Researcher: The target is mouse pterin-4-alpha-carbinolamine dehydratase 2: MVAAAAVAVAAVGARSAGRWLAALRSPGASRAAMSSDAQWLTAEERDQLIPGLKAAGWSELSERDAIYKEFSFKNFNQAFGFMSRVALQAEKMNHHPEWFNVYNKVQITLTSHDCGGLTKRDVKLAQFIEKAAASL

The starting minibinder is: SKELREFYRKFAEFVKSPEVQKLFRKYAAVINLQKEENGIYRLDVDAFPSDDAEDLEKNPPVFLALASRDLDELLRRARETLARVK

Computed backbone of the complex, before any changes:
């Protein structure tokens, strides 16, 4: 679970969604059966799965076994709605993206830190992210 | 333990960094750093504009989530990313 935690809070009176999102991402979830989707993609699987994501605009990073895409939305409300849907799916999968949101842009990086590279979970989440973005 | 003291020391240095202090001047922010039992560090930044009179569309929140097994690399990436916040 969590071995150590530290929190810094600045300013007063502001509402904070971060504590709610952090609580929702708590690893207190079930210790369900092992998943084969947590394994590093084989060369064959990469050849089969990555080209479709590249065609959708994802790129492979040069220094990490990871894929990346920047999404732009009409406004912040659409970007936040998109992130909220992605966050709920990520929690259901117990697999979370790295991201950075400012204004109407969301930069997403997918990789599996357990193995240090891309897994089927990254591909599945990328595919869900594409569907979520398309629905806006 | 020494590892735990380094964890908190590095977090304190990160919070005092110019990038985070600049963020704190404009935003009400929560920064959460966790180390999981599996050795993965996770950083979350949730920053909301401090000005109650501003429209959130004109002055929207900033959200950042990063992870790494290397705490120094994680905090370096976080500082680089936050430097891009106006």
């Amino acid at each position: 679970m969590v071995a150590a935690a530290a929190v810094a809070v600045a300013a007063v009176g502001a509402r904070s969604a971060g504590r709610w999102l952090a609580a929702l991402r708590s690893p207190g979830a079930s210790r369900a059966a092992m998943s084969s989707d947590a394994q590093w993609l084989t060369a064959e699987e990469r050849d089969q799965l990555i080209p479709g994501l590249k065609a959708a605009g994802w790129s492979e990073l040069s220094e990490r076994d990871a894929i990346y895409k920047e999404f732009s939305f009409k406004n912040f409300n659409q970007a936040f709605g998109f992130m909220s849907r992605v966050a709920l799916q990520a929690e259901k999968m117990n697999h979370h993206p790295e991201w950075f949101n400012v204004y109407n842009k969301v930069q997403i990086t997918l990789t599996s830190h357990d193995c240090g590279g891309l897994t089927k979970r990254d591909v599945k989440l990328a595919q869900f992210i594409e569907k979520a973005a398309a629905s806006l | 333990s020494k590892e735990l003291r380094e964890f908190y020391r590095k977090f304190a240095e990160f919070v005092k960094s110019p990038e985070v202090q600049k963020l704190f001047r404009k935003y009400a922010a929560v920064i959460n750093l966790q180390k999981e039992e599996n050795g993965i560090y996770r950083l979350d930044v949730d920053a909301f504009p401090s000005d109650d009179a501003e429209d959130l569309e004109k002055n929207p929140p900033v959200f950042l989530a990063l992870a790494s097994r290397d705490l120094d690399e994680l905090l370096r990436r976080a500082r680089e990313t936050l430097a891009r916040v106006k």

Modeller: Nothing here is measured; all structures and effects on binding are computed predictions.

Researcher: The first candidate is P61W/V62S/T81L, in a binder loop, strand 3 and helix 3. It binds better than the start: agree or disagree?

Modeller: Disagree; it's predicted to be about equal. Neither has a reliable placement on the target, so contacts can't be assigned. The start remains the parent sequence.

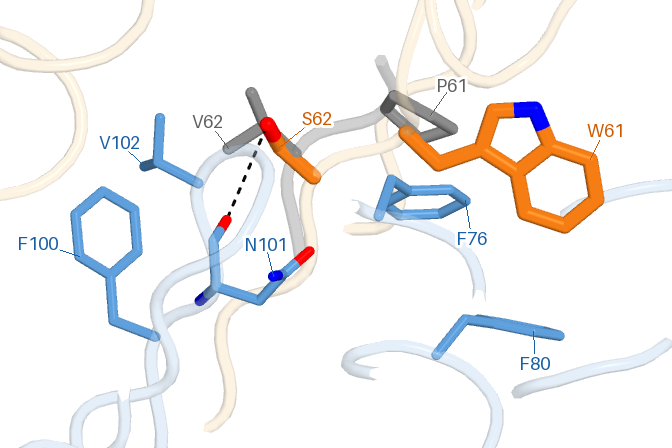
P61W/V62S with target Phe76, Phe80 and Phe100, showing old side chains in gray, new ones in orange and target residues in blue. Throughout, dashed lines are the polar contacts of just the one model drawn; some don't hold up in repeat predictions, and the text doesn't count them.

Researcher: With L33Y/F48I/R77Y, in strands 1 and 2 and helix 3, is binding tightened or loosened?

Modeller: Loosened, by the look of the prediction. The binder's position stays uncertain, so no contact explains why.

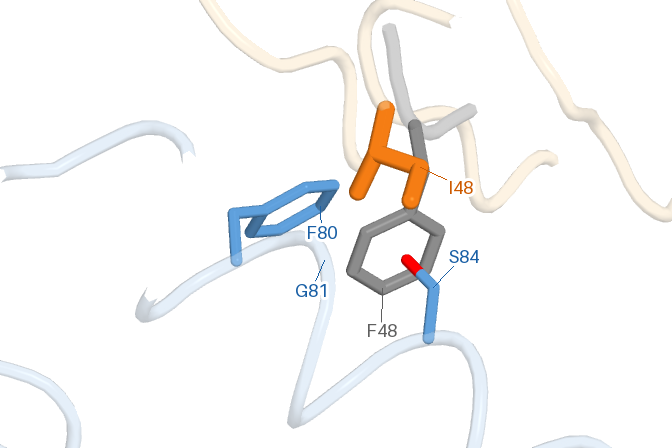
F48I with target Phe80, Gly81 and Ser84, the old binder overlaid on the new pose.

Researcher: Say Y27V/V30Y/E57F goes into strand 1 and a loop. Gain, loss, or no real change?

Modeller: No real change is predicted. Redistributing aromatic side chains this way yields no defined interface, and the parent sequence stays.

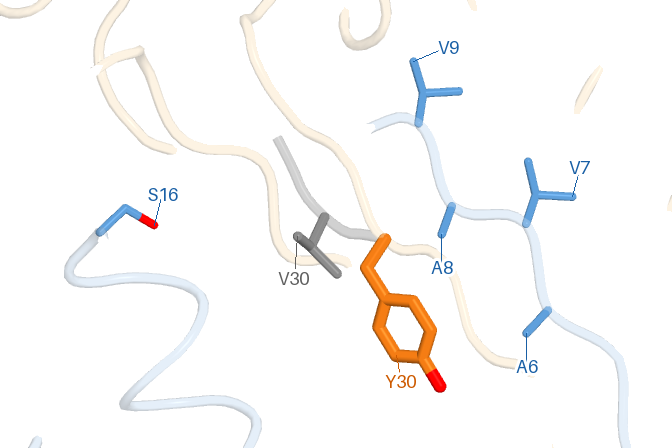
V30Y with target Ala6 to Val9 and Ser16.

Researcher: Does Y8S/E37F/A67H, in helix 1, a loop and strand 3, sacrifice binding strength?

Modeller: Yes, predicted strength falls, with no dependable contacts to account for it.

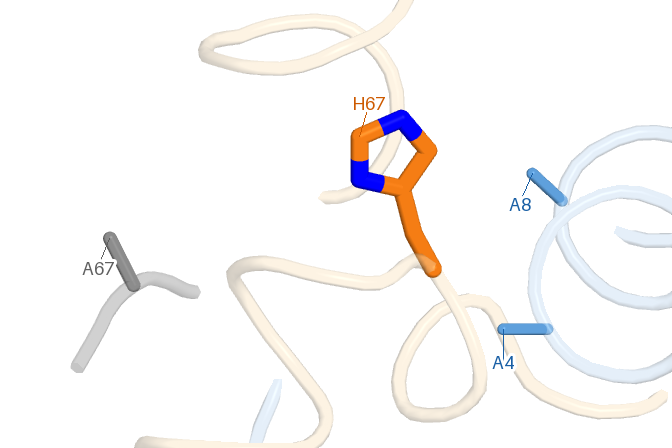
A67H with target Ala4 and Ala8, the old binder overlaid on the new pose.

Researcher: Characterise the outcome of N32I/L33P/R84Q, in strand 1 and helix 3.

Modeller: Impaired binding is predicted. Proline lacks the backbone NH used in strand pairing, which might matter, but the placement is too uncertain to tell.

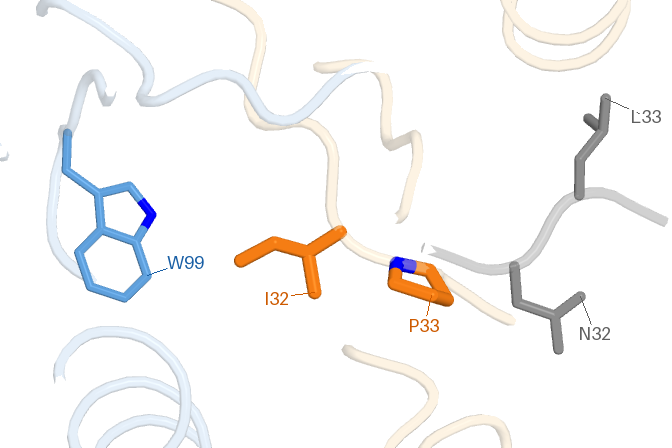
N32I/L33P with target Trp99, the old binder overlaid on the new pose.

Researcher: Claim: N32Y/D44N/D51E, in strands 1 and 2 and a loop, beats the parent sequence. Agree or disagree?

Modeller: Disagree; modelled binding is about equal, still without a settled interface. The substitutions aren't kept.

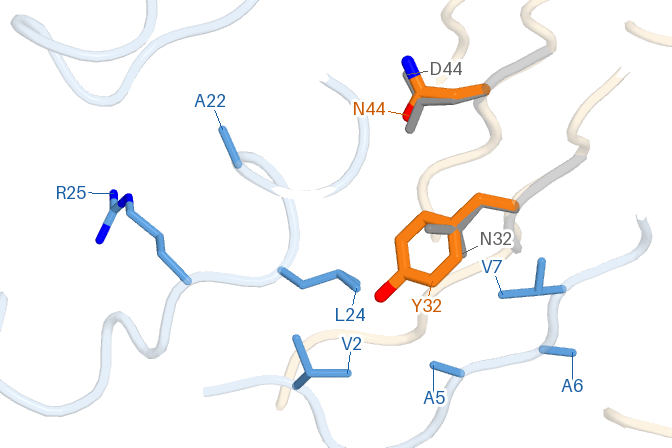
N32Y/D44N with target Val7, Ala22 and Arg25.

Researcher: Does A12E/L33K/D46E, in helix 1 and strands 1 and 2, tighten or loosen binding?

Modeller: It's predicted to loosen it. Trading a hydrophobic leucine for a charged lysine could be costly, though no trustworthy contacts show this.

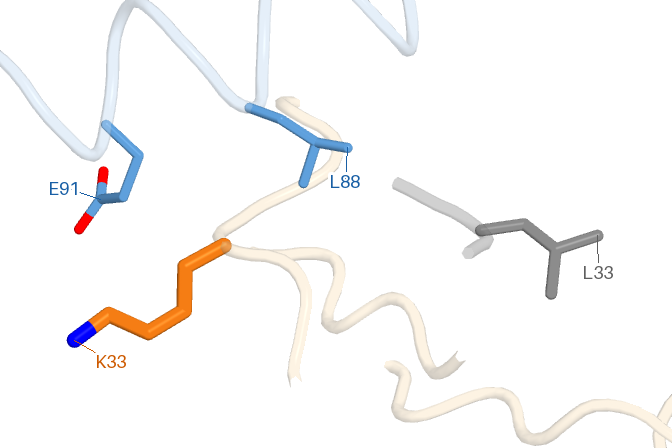
L33K with target Leu88 and Glu91, the old binder overlaid on the new pose.

Researcher: Suppose the binder carries K35I/E37K/K86I, in strand 1 and the loops. Gain, loss, or neither?

Modeller: A predicted loss, unexplained because the interface remains unresolved.

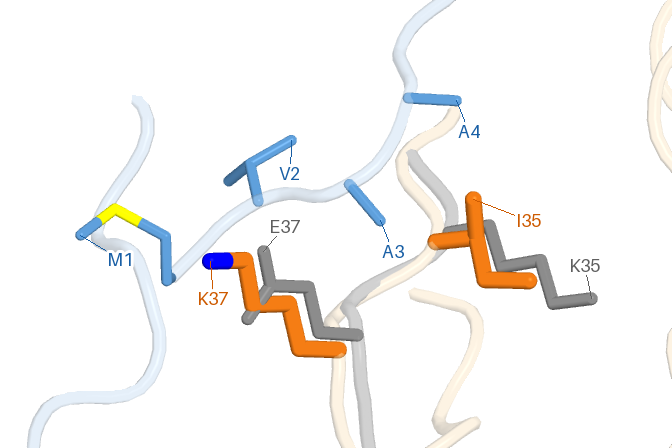
K35I/E37K with target Met1 to Ala4.

Researcher: Does L33K/Q34L/L56M, in strand 1 and a loop, cost binding strength?

Modeller: Yes, computed strength drops, again without a clear placement. Every candidate replacing binder Leu33 so far fares worse, though always alongside other substitutions.

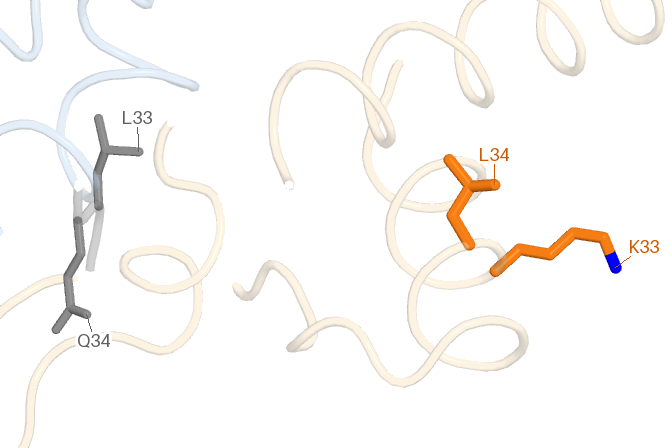
L33K/Q34L, the old binder overlaid on the new pose, with no target residue near enough to draw.

Researcher: How would you characterise A12E/N32I/D46E, in helix 1 and strands 1 and 2?

Modeller: Improved binding is predicted, and this becomes the parent sequence. The binder now has a defined position: its Ile32 rests against target Val7, its Glu46 grazes target Leu24 and Arg25, and its Glu12 makes no lasting contact. Isoleucine favors strands and plausibly suits the target's alanine- and valine-rich N-terminus. Each substitution also appears in an earlier, poorer candidate lacking binder Leu33, so retaining that leucine may matter.

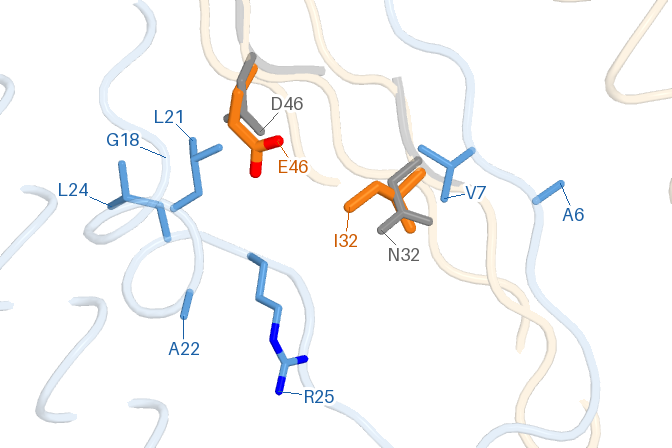
N32I/D46E with target Val7, Leu24 and Arg25.

Researcher: In F24M/D51E/L56M, binder Phe24 in helix 2 starts against target Ala10. In the binder's loop, Asp51 brushes target Arg15 and Leu56 has no stable partner. This candidate binds better: agree or disagree?

Modeller: Agree, it's predicted to, and it becomes the parent sequence. Binder Met24 meets target Val12, while the loop residues behave as before. The binder shifts, and its Leu33 gains a backbone hydrogen bond with target Ala8. Flexible methionine may ease strand pairing, but its contribution isn't isolated.

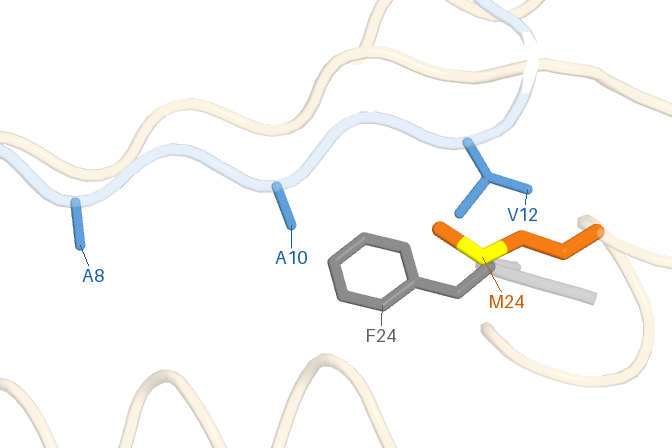
F24M with target Ala8, Ala10 and Val12.

Researcher: Consider I32N/Q34L/F63P. Binder Ile32 and Gln34 touch target Val9 and Val7, respectively. Binder Phe63, in strand 3, nestles against target Phe76, Phe80, Met83 and Asn101, pairing backbones with the last. Tightened or loosened?

Modeller: Greatly loosened in the prediction, and the defined placement disappears. Proline removes both the aromatic ring and the backbone NH, while asparagine gives up a hydrophobic contact. Either could contribute.

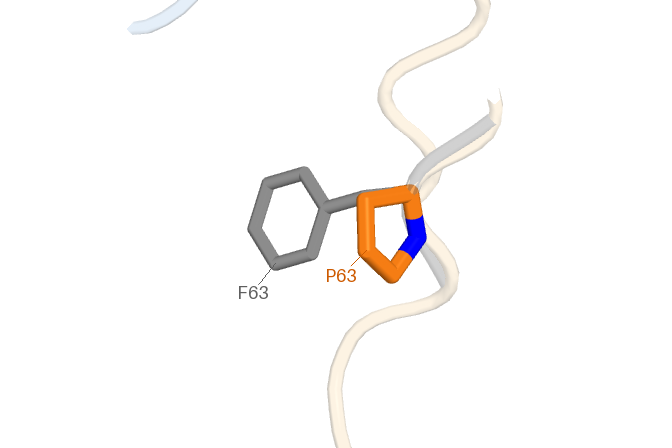
F63P, the old binder overlaid on the new pose, with no target residue near enough to draw.

Researcher: Take I32Y/Q34K/E46D. Binder Ile32 and Gln34 have those same valine contacts, and its Glu46 currently has no consistent partner. Gain, loss, or no real change?

Modeller: No real change in computed binding, so the parent sequence stays. Binder Tyr32 and Lys34 both reach target Val7 and Pro27, the tyrosine keeps target Val9, and binder Asp46 skims target Leu21 and Arg25. Binder Ala28 and Val30 gain contacts too, but its Asn38 loses a hydrogen bond to target Asp114. These changes may cancel.

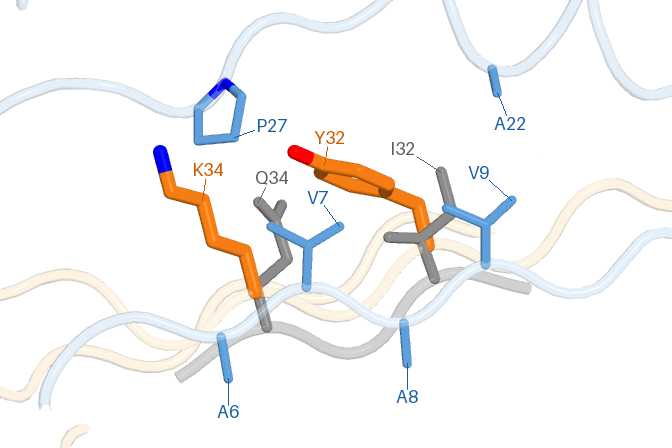
I32Y/Q34K with target Val7, Val9 and Pro27.

Researcher: Q34Y/F63L/R77K changes binder Gln34, beside target Val7, and binder Phe63, on the hydrophobic patch. Binder Arg77, in helix 3, forms a salt bridge with target Glu98 near the like-charged target Arg64. Is strength sacrificed?

Modeller: Yes, predicted strength falls sharply, and no reliable placement remains. Leucine can still make backbone hydrogen bonds, hinting that the patch needs phenylalanine's large, flat ring. The other two substitutions could share the blame.

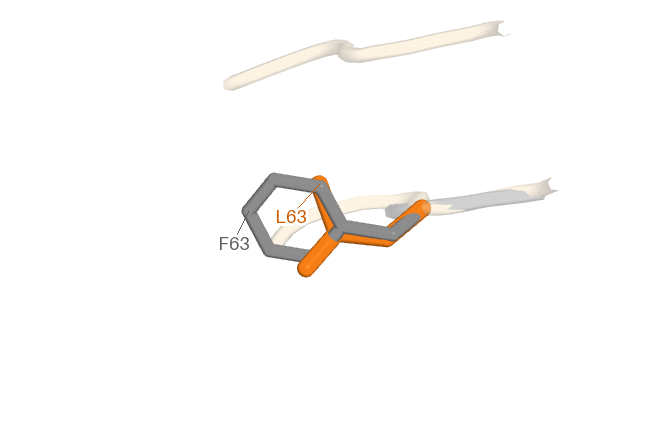
F63L, the old binder overlaid on the new pose, with no target residue near enough to draw.

Researcher: Characterise F7T/A67E/R84Q. Binder Phe7, in helix 1, touches target Ala6. Binder Ala67 lies against target His113 and hydrogen-bonds through its backbone to that residue and target Glu98. Binder Arg84 hydrogen-bonds to target Gln107.

Modeller: Severely impaired binding is predicted. Binder Thr7 meets target Val7, and binder Glu67 keeps the backbone bonds but loses the packing. Binder Gln84 lies against target Phe100, without the former hydrogen bond. The shifted helix 1 gains contacts with target Val7 and Trp20, evidently too little to compensate. A negative charge near target Glu98 may hurt, as may losing the ring or the arginine.

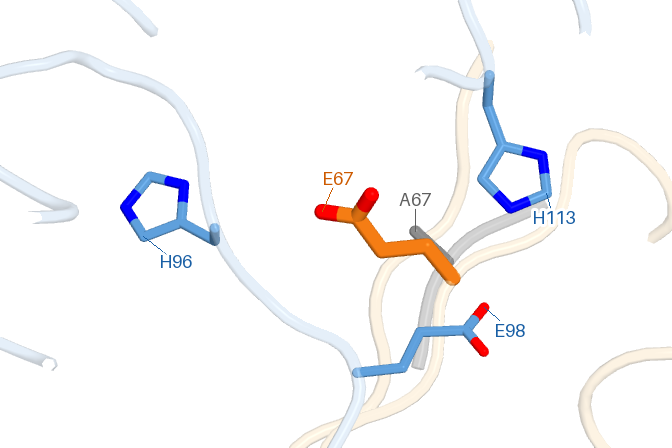
A67E with target His96, Glu98 and His113.

Researcher: In Y8F/Y27R/E73D, binder Tyr8 touches target Ala8 and hydrogen-bonds to the backbone of target Val7. Binder Tyr27 in strand 1 and Glu73 in helix 3 make no persistent contact. This one binds better: agree or disagree?

Modeller: Agree, it's predicted to bind far better and becomes the parent sequence. Binder Phe8 sits against target Ala6, while the other two positions still lack partners. The binder shifts: its Phe7 gains target Ala4 and Ala5, its Phe11 gains target Ala6, and its Leu33 loses the backbone bond with target Ala8. Removing the hydroxyl may let the target's nonpolar strand settle in a different register, though the other substitutions could act indirectly.

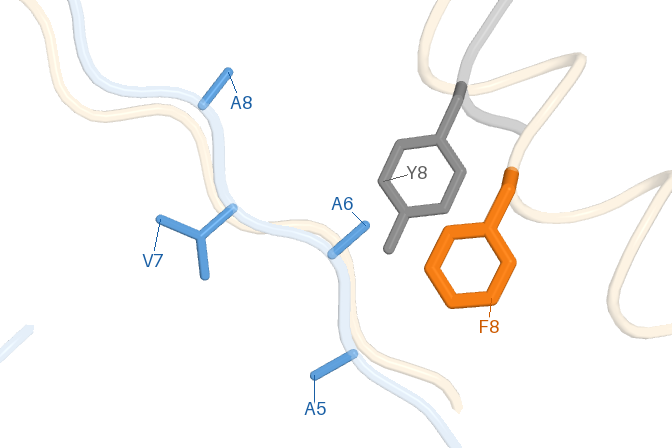
Y8F with target Ala5 to Ala8.

Researcher: For I32Y/Q34K/E46N, binder Ile32 now touches target Val7, and binder Gln34 target Val2. Binder Glu46 lies against target Trp20, Leu21 and Ala22, hydrogen-bonding to the backbone of the latter two. Tightened or loosened?

Modeller: Seemingly neither, in the prediction, so the parent sequence stays. Binder Tyr32 moves to target Val9, and binder Lys34 pairs backbones with that valine and touches target Ala17. Binder Asn46 has no stable contact, and helix 1 swaps partners. The target's repetitive N-terminus may offer a comparable alternative fit.

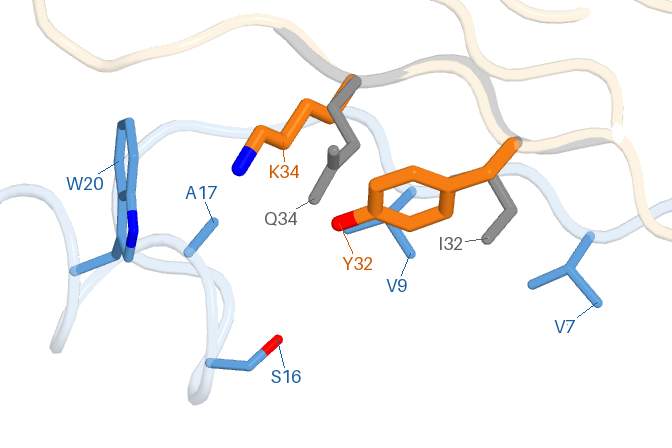
I32Y/Q34K with target Val7, Val9 and Ala17, the old binder overlaid on the new pose.

Researcher: Say the binder takes L33R/N59H/R84Q. Its Leu33 pairs backbones with target Ala6, its loop residue Asn59 has no regular partner, and its Arg84 hydrogen-bonds to target Gln107. Gain, loss, or no real change?

Modeller: A predicted loss. Binder Arg33 touches target Val7 without that backbone pairing, binder His59 stays unengaged, and binder Gln84 only grazes target Phe100. Helix 1 gains contacts with target Trp20 as the binder shifts, but binder Ala29 loses its backbone bond with target Ala10. A charge beside this nonpolar stretch may disturb strand pairing, although R84Q also recurs only in poorer candidates.

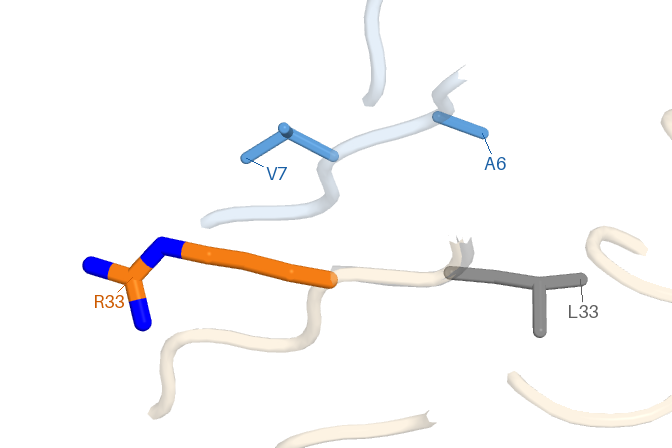
L33R with target Ala6 and Val7, the old binder overlaid on the new pose.

Researcher: Which design comes out best overall?

Modeller: The one carrying Y8F/A12E/F24M/Y27R/N32I/D46E/D51E/L56M/E73D, which has a confidently modelled interface and is predicted to bind far better than the start: SKELREFFRKFEEFVKSPEVQKLMRKRAAVIILQKEENGIYRLDVEAFPSEDAEDMEKNPPVFLALASRDLDDLLRRARETLARVK

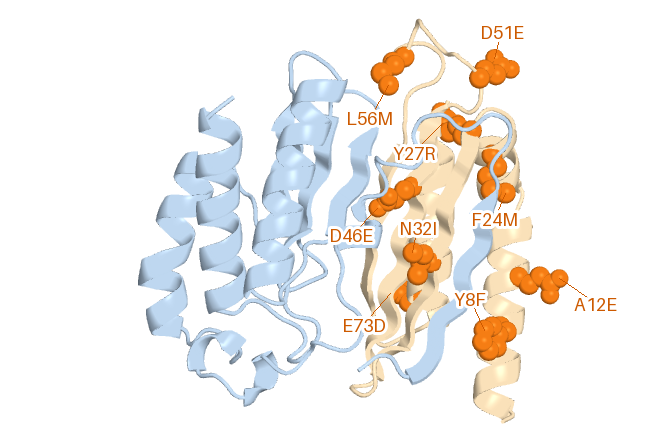
The whole final complex, with the target pale blue, the binder pale orange and side chains differing from the start as orange spheres.

Researcher: What does this target want from a binder?

Modeller: The predictions favor backbone pairing at two sites, each supported by hydrophobic side chains. Binder strand 1 pairs with the target's N-terminus through positions 29, 31, 33 and 35. The binder's nonpolar Phe7, Phe8, Phe11, Met24 and Ile32 cover that stretch's alanines and valines. Tyrosine at binder position 32 with lysine at 34 is tolerated, without evident gain.

Binder strand 3 and the preceding loop pair with target Trp99, Asn101 and Tyr103, setting the binder's aromatic Phe63 against target Phe76, Phe80 and Met83. Around these sites, the favored binder has a small Ala67 by target His113, Glu46 reaching the backbone of target Leu21 and Ala22, and arginines at 77 and 84 for target Glu98 and Gln107.

Because the substitutions come in groups, individual preferences remain inferences. With that caution, the predictions favor keeping binder Leu33, Phe63 and Arg84, and avoiding proline in the pairing strands, charge at position 33, small polar residues at 7 and 8, and bulky or acidic residues at 67.